The target is an ECF-subfamily RNA polymerase sigma-70 factor from Acidobacteriaceae: MIKPPDPGQQSNREDRDSALARIAAEHARLLYRVAYGVLRHPQDAEDAVQDALVKLVRSDRWQAMENERAFLARTVWRTALDRQSARVVGLSDDADAVRLADARPTPEHAAAQNDERALLSELIDELPEELRQTLVLSAIEELSSREIGEVMGVPEGTVRTRLMRARGQLKDKFTERCVAGREVTASRGGGR

Our starting design is a 64-residue minibinder: MDPIEELFELMKEYISADEEDQEEIKERIRVAMKEIDNDPEDFFYVAALMQIVDEDEEEDEEED

Structure prediction before any mutation:
Amino acid sequence: MIKPPDPGQQSNREDRDSALARIAAEHARLLYRVAYGVLRHPQDAEDAVQDALVKLVRSDRWQAMENERAFLARTVWRTALDRQSARVVGLSDDADAVRLADARPTPEHAAAQNDERALLSELIDELPEELRQTLVLSAIEELSSREIGEVMGVPEGTVRTRLMRARGQLKDKFTERCVAGREVTASRGGGR
Amino acid sequence: MDPIEELFELMKEYISADEEDQEEIKERIRVAMKEIDNDPEDFFYVAALMQIVDEDEEEDEEED
Repeated sequence: MIKPPDPGQQSNREDRDSALARIAAEHARLLYRVAYGVLRHPQDAEDAVQDALVKLVRSDRWQAMENERAFLARTVWRTALDRQSARVVGLSDDADAVRLADARPTPEHAAAQNDERALLSELIDELPEELRQTLVLSAIEELSSREIGEVMGVPEGTVRTRLMRARGQLKDKFTERCVAGREVTASRGGGR
Repeated sequence: MDPIEELFELMKEYISADEEDQEEIKERIRVAMKEIDNDPEDFFYVAALMQIVDEDEEEDEEED
């Protein structure tokens, strides 16, 4: 249990690799959650984290960071957004994606396992981009509002304002899609 | 049982209820959230649903 300072404590290859590996392991949950919030696909989220870490391994800038959590989250955030944009551009002219979903009957048991998650994802994706991005980051307990501001490049007050608006719009969309649509159809007292 | 399905139904009850019943349903929502495993996917949907509940609380508790 003796922990004396290592004699070779200079900036050698062991210090670089070990420090980044410890930092990445310490924040692995945060980094995955940032990527998943954007991409909502487990494998894509894992790939985005790995891509971001490769960039960090090759960069010296992480060694000078003052807030490693915000810096790492921002790196993963940008990587995930880039991957998301590449998917959208590749599929932007596929208006038939919605028609294909309607044309192919989905097994009822498989649909039931994912309907609520897919619906909620749709509601979130209907938000204006800046509100959606703020809501996604706010879902991550490891990030404070200040850190979200650092990730997004905006003041903390802007984060708070955007989150308030995102919450209200999400509530309105959930009510319209999940409550009023079902409640109105079944319990509307329009004469009967 | 799918925990997100349960939370979805609780959220529908919460939104449909009057203010007195909302406090009880809100507590049931918080209990259900604590019972959800730390699943990499479910953290996101749980947190998103709680944003709706938190919005109502933020309006009630401005500053003290």

The site is mostly helical. The target offers nonpolar side chains, including Leu120, Ile124, Val136 and Phe174, alongside Tyr36 and the charged Glu116, Arg117, Arg167 and Lys171. The binder meets them mainly with its first and third helices. All structures and outcomes here come from computation, not measurement. Each step modifies the running best, initially the starting design.

Do glutamine in place of the binder's Glu5 and phenylalanine in place of Leu49 reduce binding to the target?

Result: Yes, predicted binding falls. Gln5, in the first helix, removes a like charge near target Glu116, and Phe49, in the third, still meets target Leu120 and Phe174. But binder Tyr45 loses its hydrogen bond to target Tyr36, and binder Glu55 its salt bridge to target Lys171, which may explain the decline.

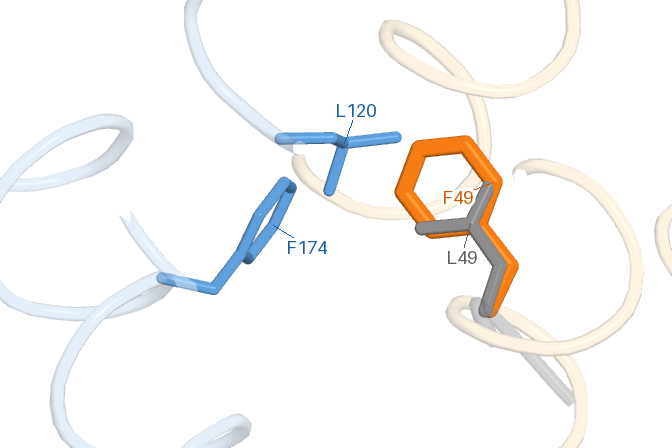
Phenylalanine in place of Leu49, with the old side chain gray, the new one orange, and target Leu120 and Phe174 blue. These views use one predicted model apiece and draw its polar contacts as dashes; the text goes by what most predictions agree on, which may be fewer bonds.

Do histidine in place of Phe8, serine in place of Leu49 and glutamate in place of Gln51 improve binding?

Result: No, predicted binding is far worse, and no reliable bound arrangement emerges. Binder Phe8 and Leu49 normally cover target Leu120 and Phe174, a greasy surface that polar replacements probably suit poorly.

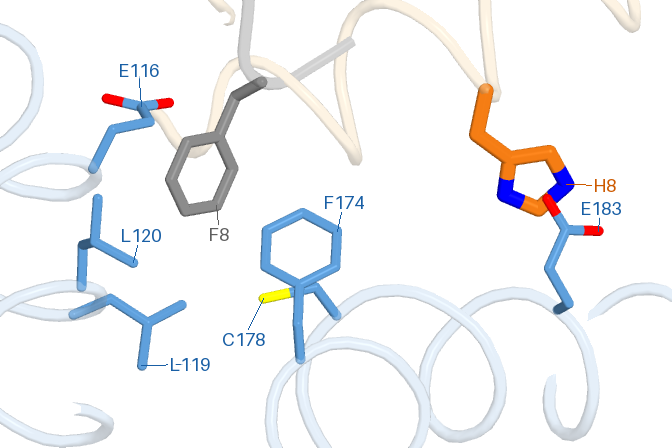
Histidine in place of Phe8, overlaid on the earlier pose, with target Leu119, Leu120 and Phe174.

Would valine in place of Ile4, serine in place of Asp54 and arginine in place of Glu55 tighten or loosen the grip?

Result: Loosen it, by prediction. Binder positions 4 and 54 keep much the same contacts. Arg55, in the tail, gives up the salt bridge to target Lys171 and brings positive charge against target Arg167, a plausible penalty.

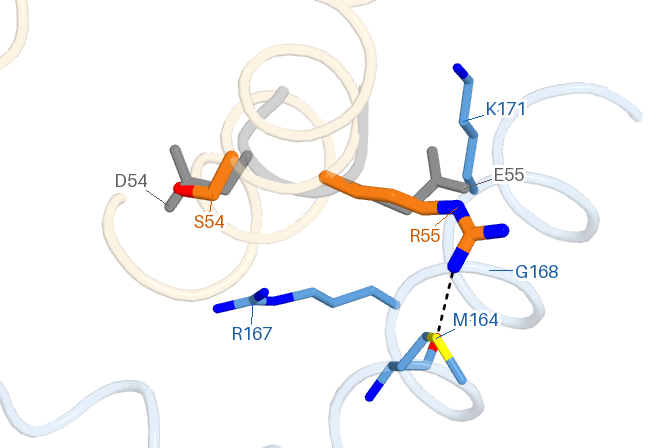
Arginine in place of Glu55 and serine in place of Asp54, with target Arg167, Gly168 and Lys171.

Do threonine in place of Phe8 and glutamines in place of Met11 and Phe44 cost us anything?

Result: Yes, much of the predicted binding, and the binder's placement becomes uncertain. Binder Phe44 ordinarily nestles among target residues including Tyr36, Ile124 and Val136, while binder Phe8 and Met11 meet target Phe174. This step likely weakens both nonpolar patches.

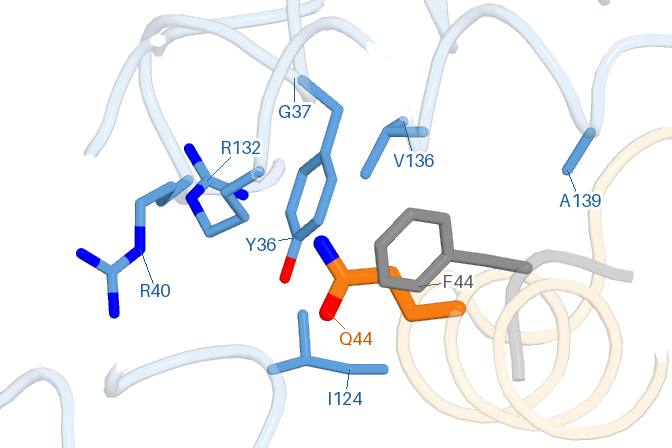
Glutamine in place of Phe44, with target Tyr36, Ile124 and Val136.

Do glutamine in place of Lys12, leucine in place of Phe44 and valine in place of Leu49 reduce binding?

Result: Yes, modelled binding drops sharply. Gln12 gains a hydrogen bond to target Cys178's backbone, but Leu44 no longer reaches target Gly37, Ile124 or Ala139, and Val49 makes no lasting contact. Binder Tyr45's hydrogen bond also goes. The smaller side chains seem to underfill the site.

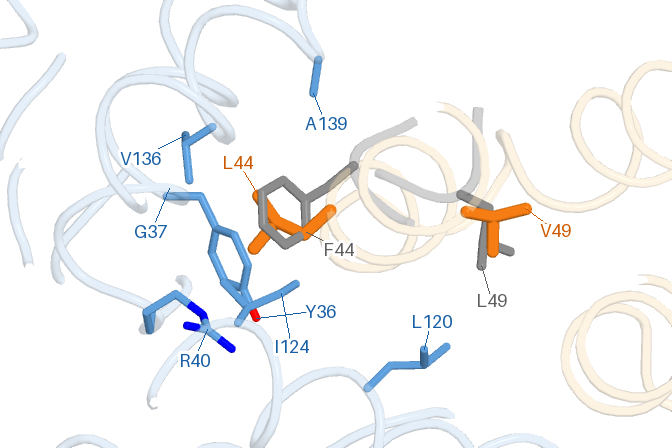
Leucine in place of Phe44 and valine in place of Leu49, with target Tyr36, Leu120 and Ile124.

Do aspartate in place of Glu5, alanine in place of Phe8 and methionine in place of Leu49 improve binding?

Result: No, the prediction is far worse, with no dependable pose to inspect. Alanine cannot span target Leu119, Phe174 and Cys178 as the ring does, making it a suspect, though this step cannot separate the changes.

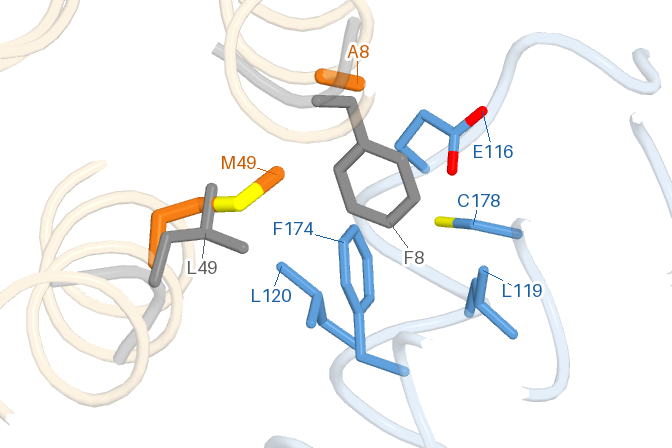
Alanine in place of Phe8 and methionine in place of Leu49, with target Leu120 and Phe174.

Would methionine in place of Glu41 and leucines in place of Phe43 and Ile52 tighten or loosen the grip?

Result: Tighten it, in the model, and this becomes the running best. Along the third helix, Met41 retains target Tyr36 and Pro42, Leu43 keeps target Arg33 but leaves Tyr36, and Leu52 retains target Leu170, Lys171 and Phe174. Binder Asn38 gains a backbone hydrogen bond to target Arg29. Perhaps the helix seats better, but no single change earns the credit.

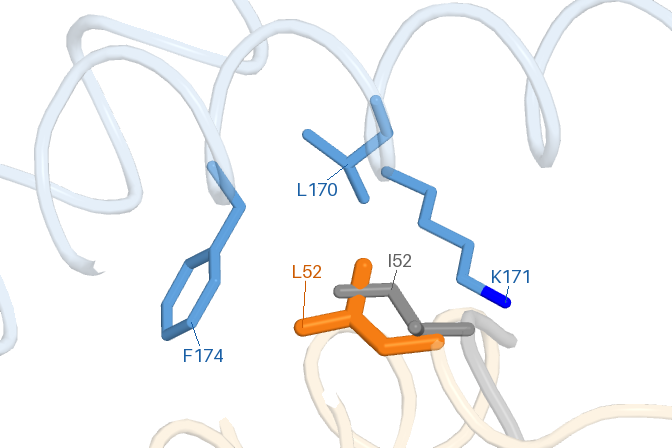
Leucine in place of Ile52, with target Leu170, Lys171 and Phe174.

Do valines in place of Phe8 and Ala48 and leucine in place of Gln51 cost us anything?

Result: Yes, the predicted loss is large. Val8 falls short of target Leu119 and Cys178, Val48 shifts from target Leu120 to Ile124, and Leu51 forfeits the hydrogen bond to target Arg167. Lost coverage and lost polar pairing may both contribute.

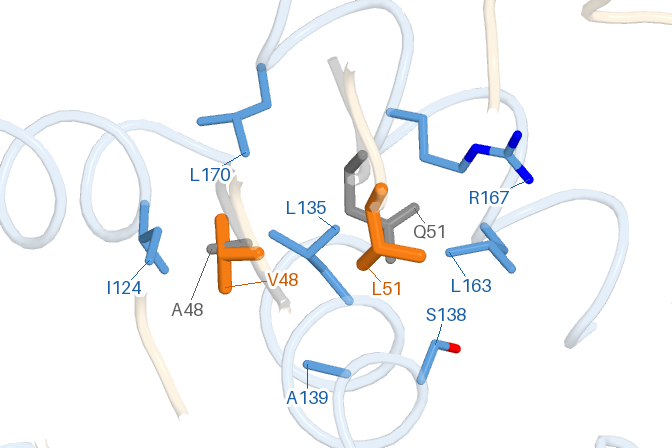
Leucine in place of Gln51 and valine in place of Ala48, with target Ile124, Leu135 and Arg167.

Do glutamate in place of Met41 and leucine in place of Glu55 reduce binding?

Result: No, predicted binding increases, and both changes join the running best. The restored Glu41 touches target Tyr36 but loses Pro42, while binder position 55 has no consistent partner before or after. The contacts do not explain this gain.

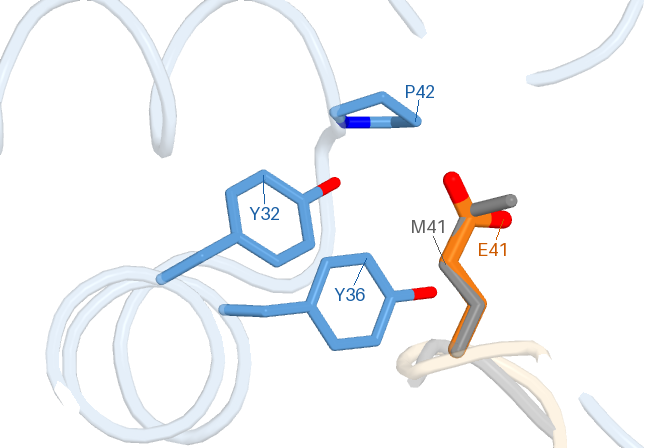
Glutamate in place of Met41, with target Tyr32, Tyr36 and Pro42.

Do glutamine in place of Glu5, valine in place of Phe8 and leucine in place of Gln51 improve binding?

Result: No, computed binding is much worse. Val8 again misses target Leu119 and Cys178, and Leu51 manages only a backbone hydrogen bond with target Arg167. Removing a like charge near target Glu116 apparently cannot compensate.

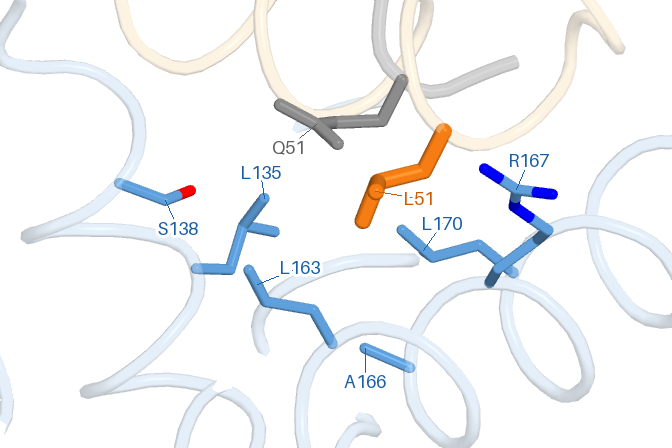
Leucine in place of Gln51, with target Leu135, Ala166 and Arg167.

Would arginine in place of Glu6 and leucines in place of Met11 and Tyr45 tighten or loosen the grip?

Result: Loosen it greatly, the prediction says. Binder position 6 stays off the interface, and Leu11 still meets target Phe174. Leu45 loses both packing and hydrogen bonding with target Tyr36, a likely cause, although binder Asn38's backbone bond also disappears.

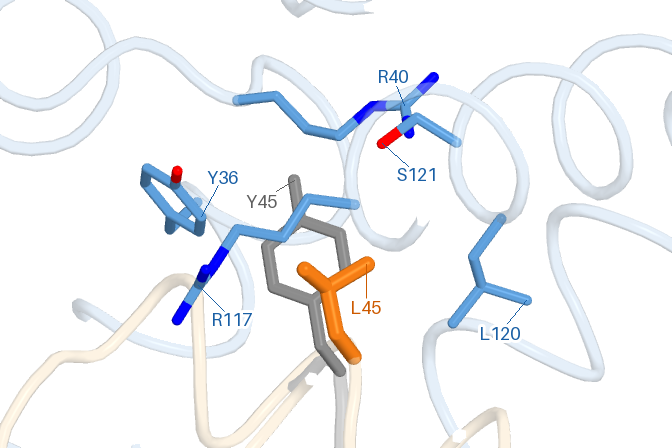
Leucine in place of Tyr45, with target Tyr36, Arg117 and Leu120.

Do valine in place of Ala48 and phenylalanine in place of Leu49 cost us anything?

Result: Yes, predicted binding weakens. Where alanine only grazes the surface, Val48 presses on target Leu120 and Ile124, and Phe49 keeps target Leu120. Yet binder Leu43 leaves target Arg33, and binder Asn38 loses its backbone bond. Added bulk may nudge the helix out of position.

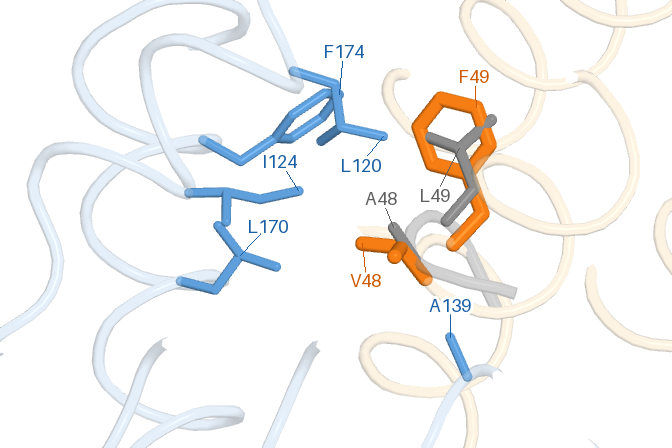
Valine in place of Ala48 and phenylalanine in place of Leu49, with target Leu120 and Ile124.

Do serine in place of Asp2, phenylalanine in place of Leu49 and leucine in place of Gln51 reduce binding?

Result: Yes, modelled binding falls steeply. Ser2 drops the salt bridge to target Arg117, Phe49 finds no new partner, and Leu51 has no amide to offer target Arg167. Serving those arginines less well probably contributes.

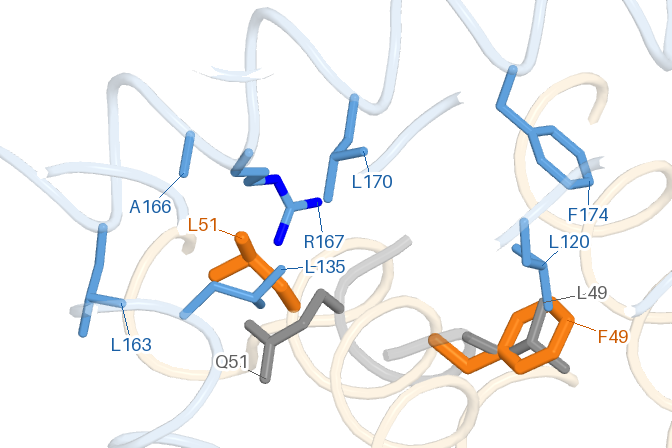
Leucine in place of Gln51 and phenylalanine in place of Leu49, with target Leu120, Leu135 and Arg167.

Do glutamine in place of Glu41 and alanine in place of Tyr45 improve binding?

Result: No, expected binding is far worse. Gln41 only brushes target Tyr36, and Ala45 loses target Tyr36 and Arg117, keeping just Leu120. Neighbouring binder residues find new contacts, but these seem a poor substitute for tyrosine's ring and hydroxyl.

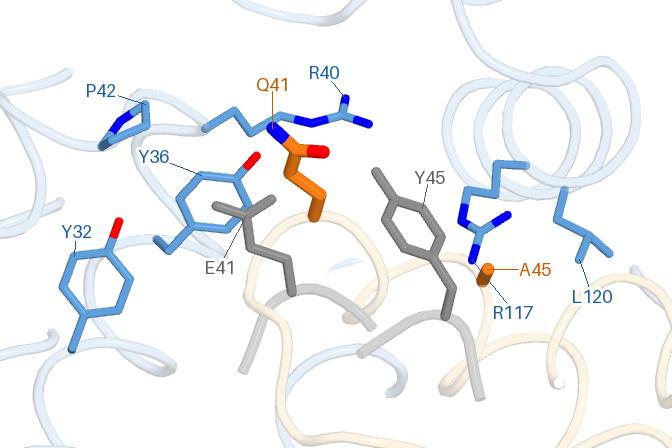
Alanine in place of Tyr45 and glutamine in place of Glu41, with target Tyr36, Arg117 and Leu120.

Would methionines in place of Phe8 and Phe44 and leucine in place of Ile15 tighten or loosen the grip?

Result: Loosen it, as computed. Met8 trades target Leu119 and Cys178 for Leu120, Leu15 trades target Thr175 and Val179 for Lys171, and Met44 loses target Tyr36, Gly37 and Ala139. The decline is milder than in other steps replacing these rings, perhaps because long, nonpolar methionine partly stands in for them.

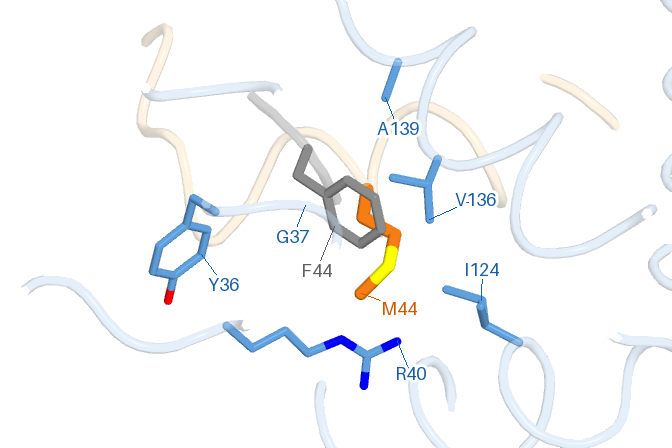
Methionine in place of Phe44, with target Tyr36, Arg40, Ile124 and Val136.

The overall best comes from the ninth step, carries leucines in place of Phe43, Ile52 and Glu55, and is predicted to bind far better than the start, with a confidently modelled interface: MDPIEELFELMKEYISADEEDQEEIKERIRVAMKEIDNDPEDLFYVAALMQLVDLDEEEDEEED

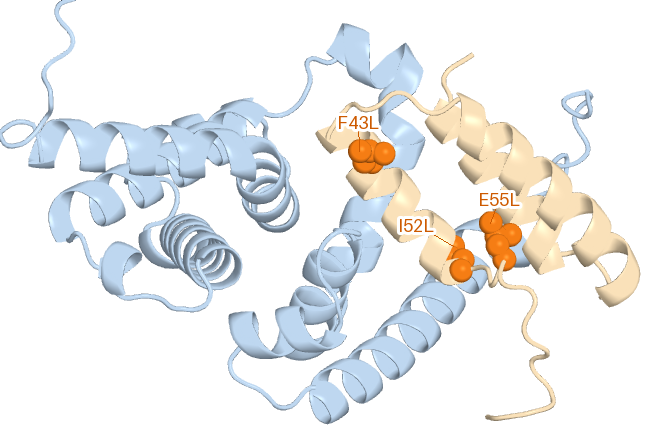
The final complex, target pale blue and binder pale orange, with side chains that differ from the start as orange spheres.

So what does this target want? Every step combines changes, so the lessons are inferences. The predictions favor aromatic rings at binder Phe8, over target Leu119, Phe174 and Cys178, and at binder Phe44, among target Tyr36, Ile124 and Val136. They favor side chains that both pack and hydrogen-bond: binder Tyr45 for target Tyr36, and binder Gln51 for target Arg167. The preferred design also keeps acidic Asp2 and Asp42 facing target Arg117, with leucines at binder positions 43, 49 and 52 in the interface. By these predictions, avoid shrinking the aromatics or swapping them for polar residues, removing Gln51's amide, and crowding binder positions 48 and 49.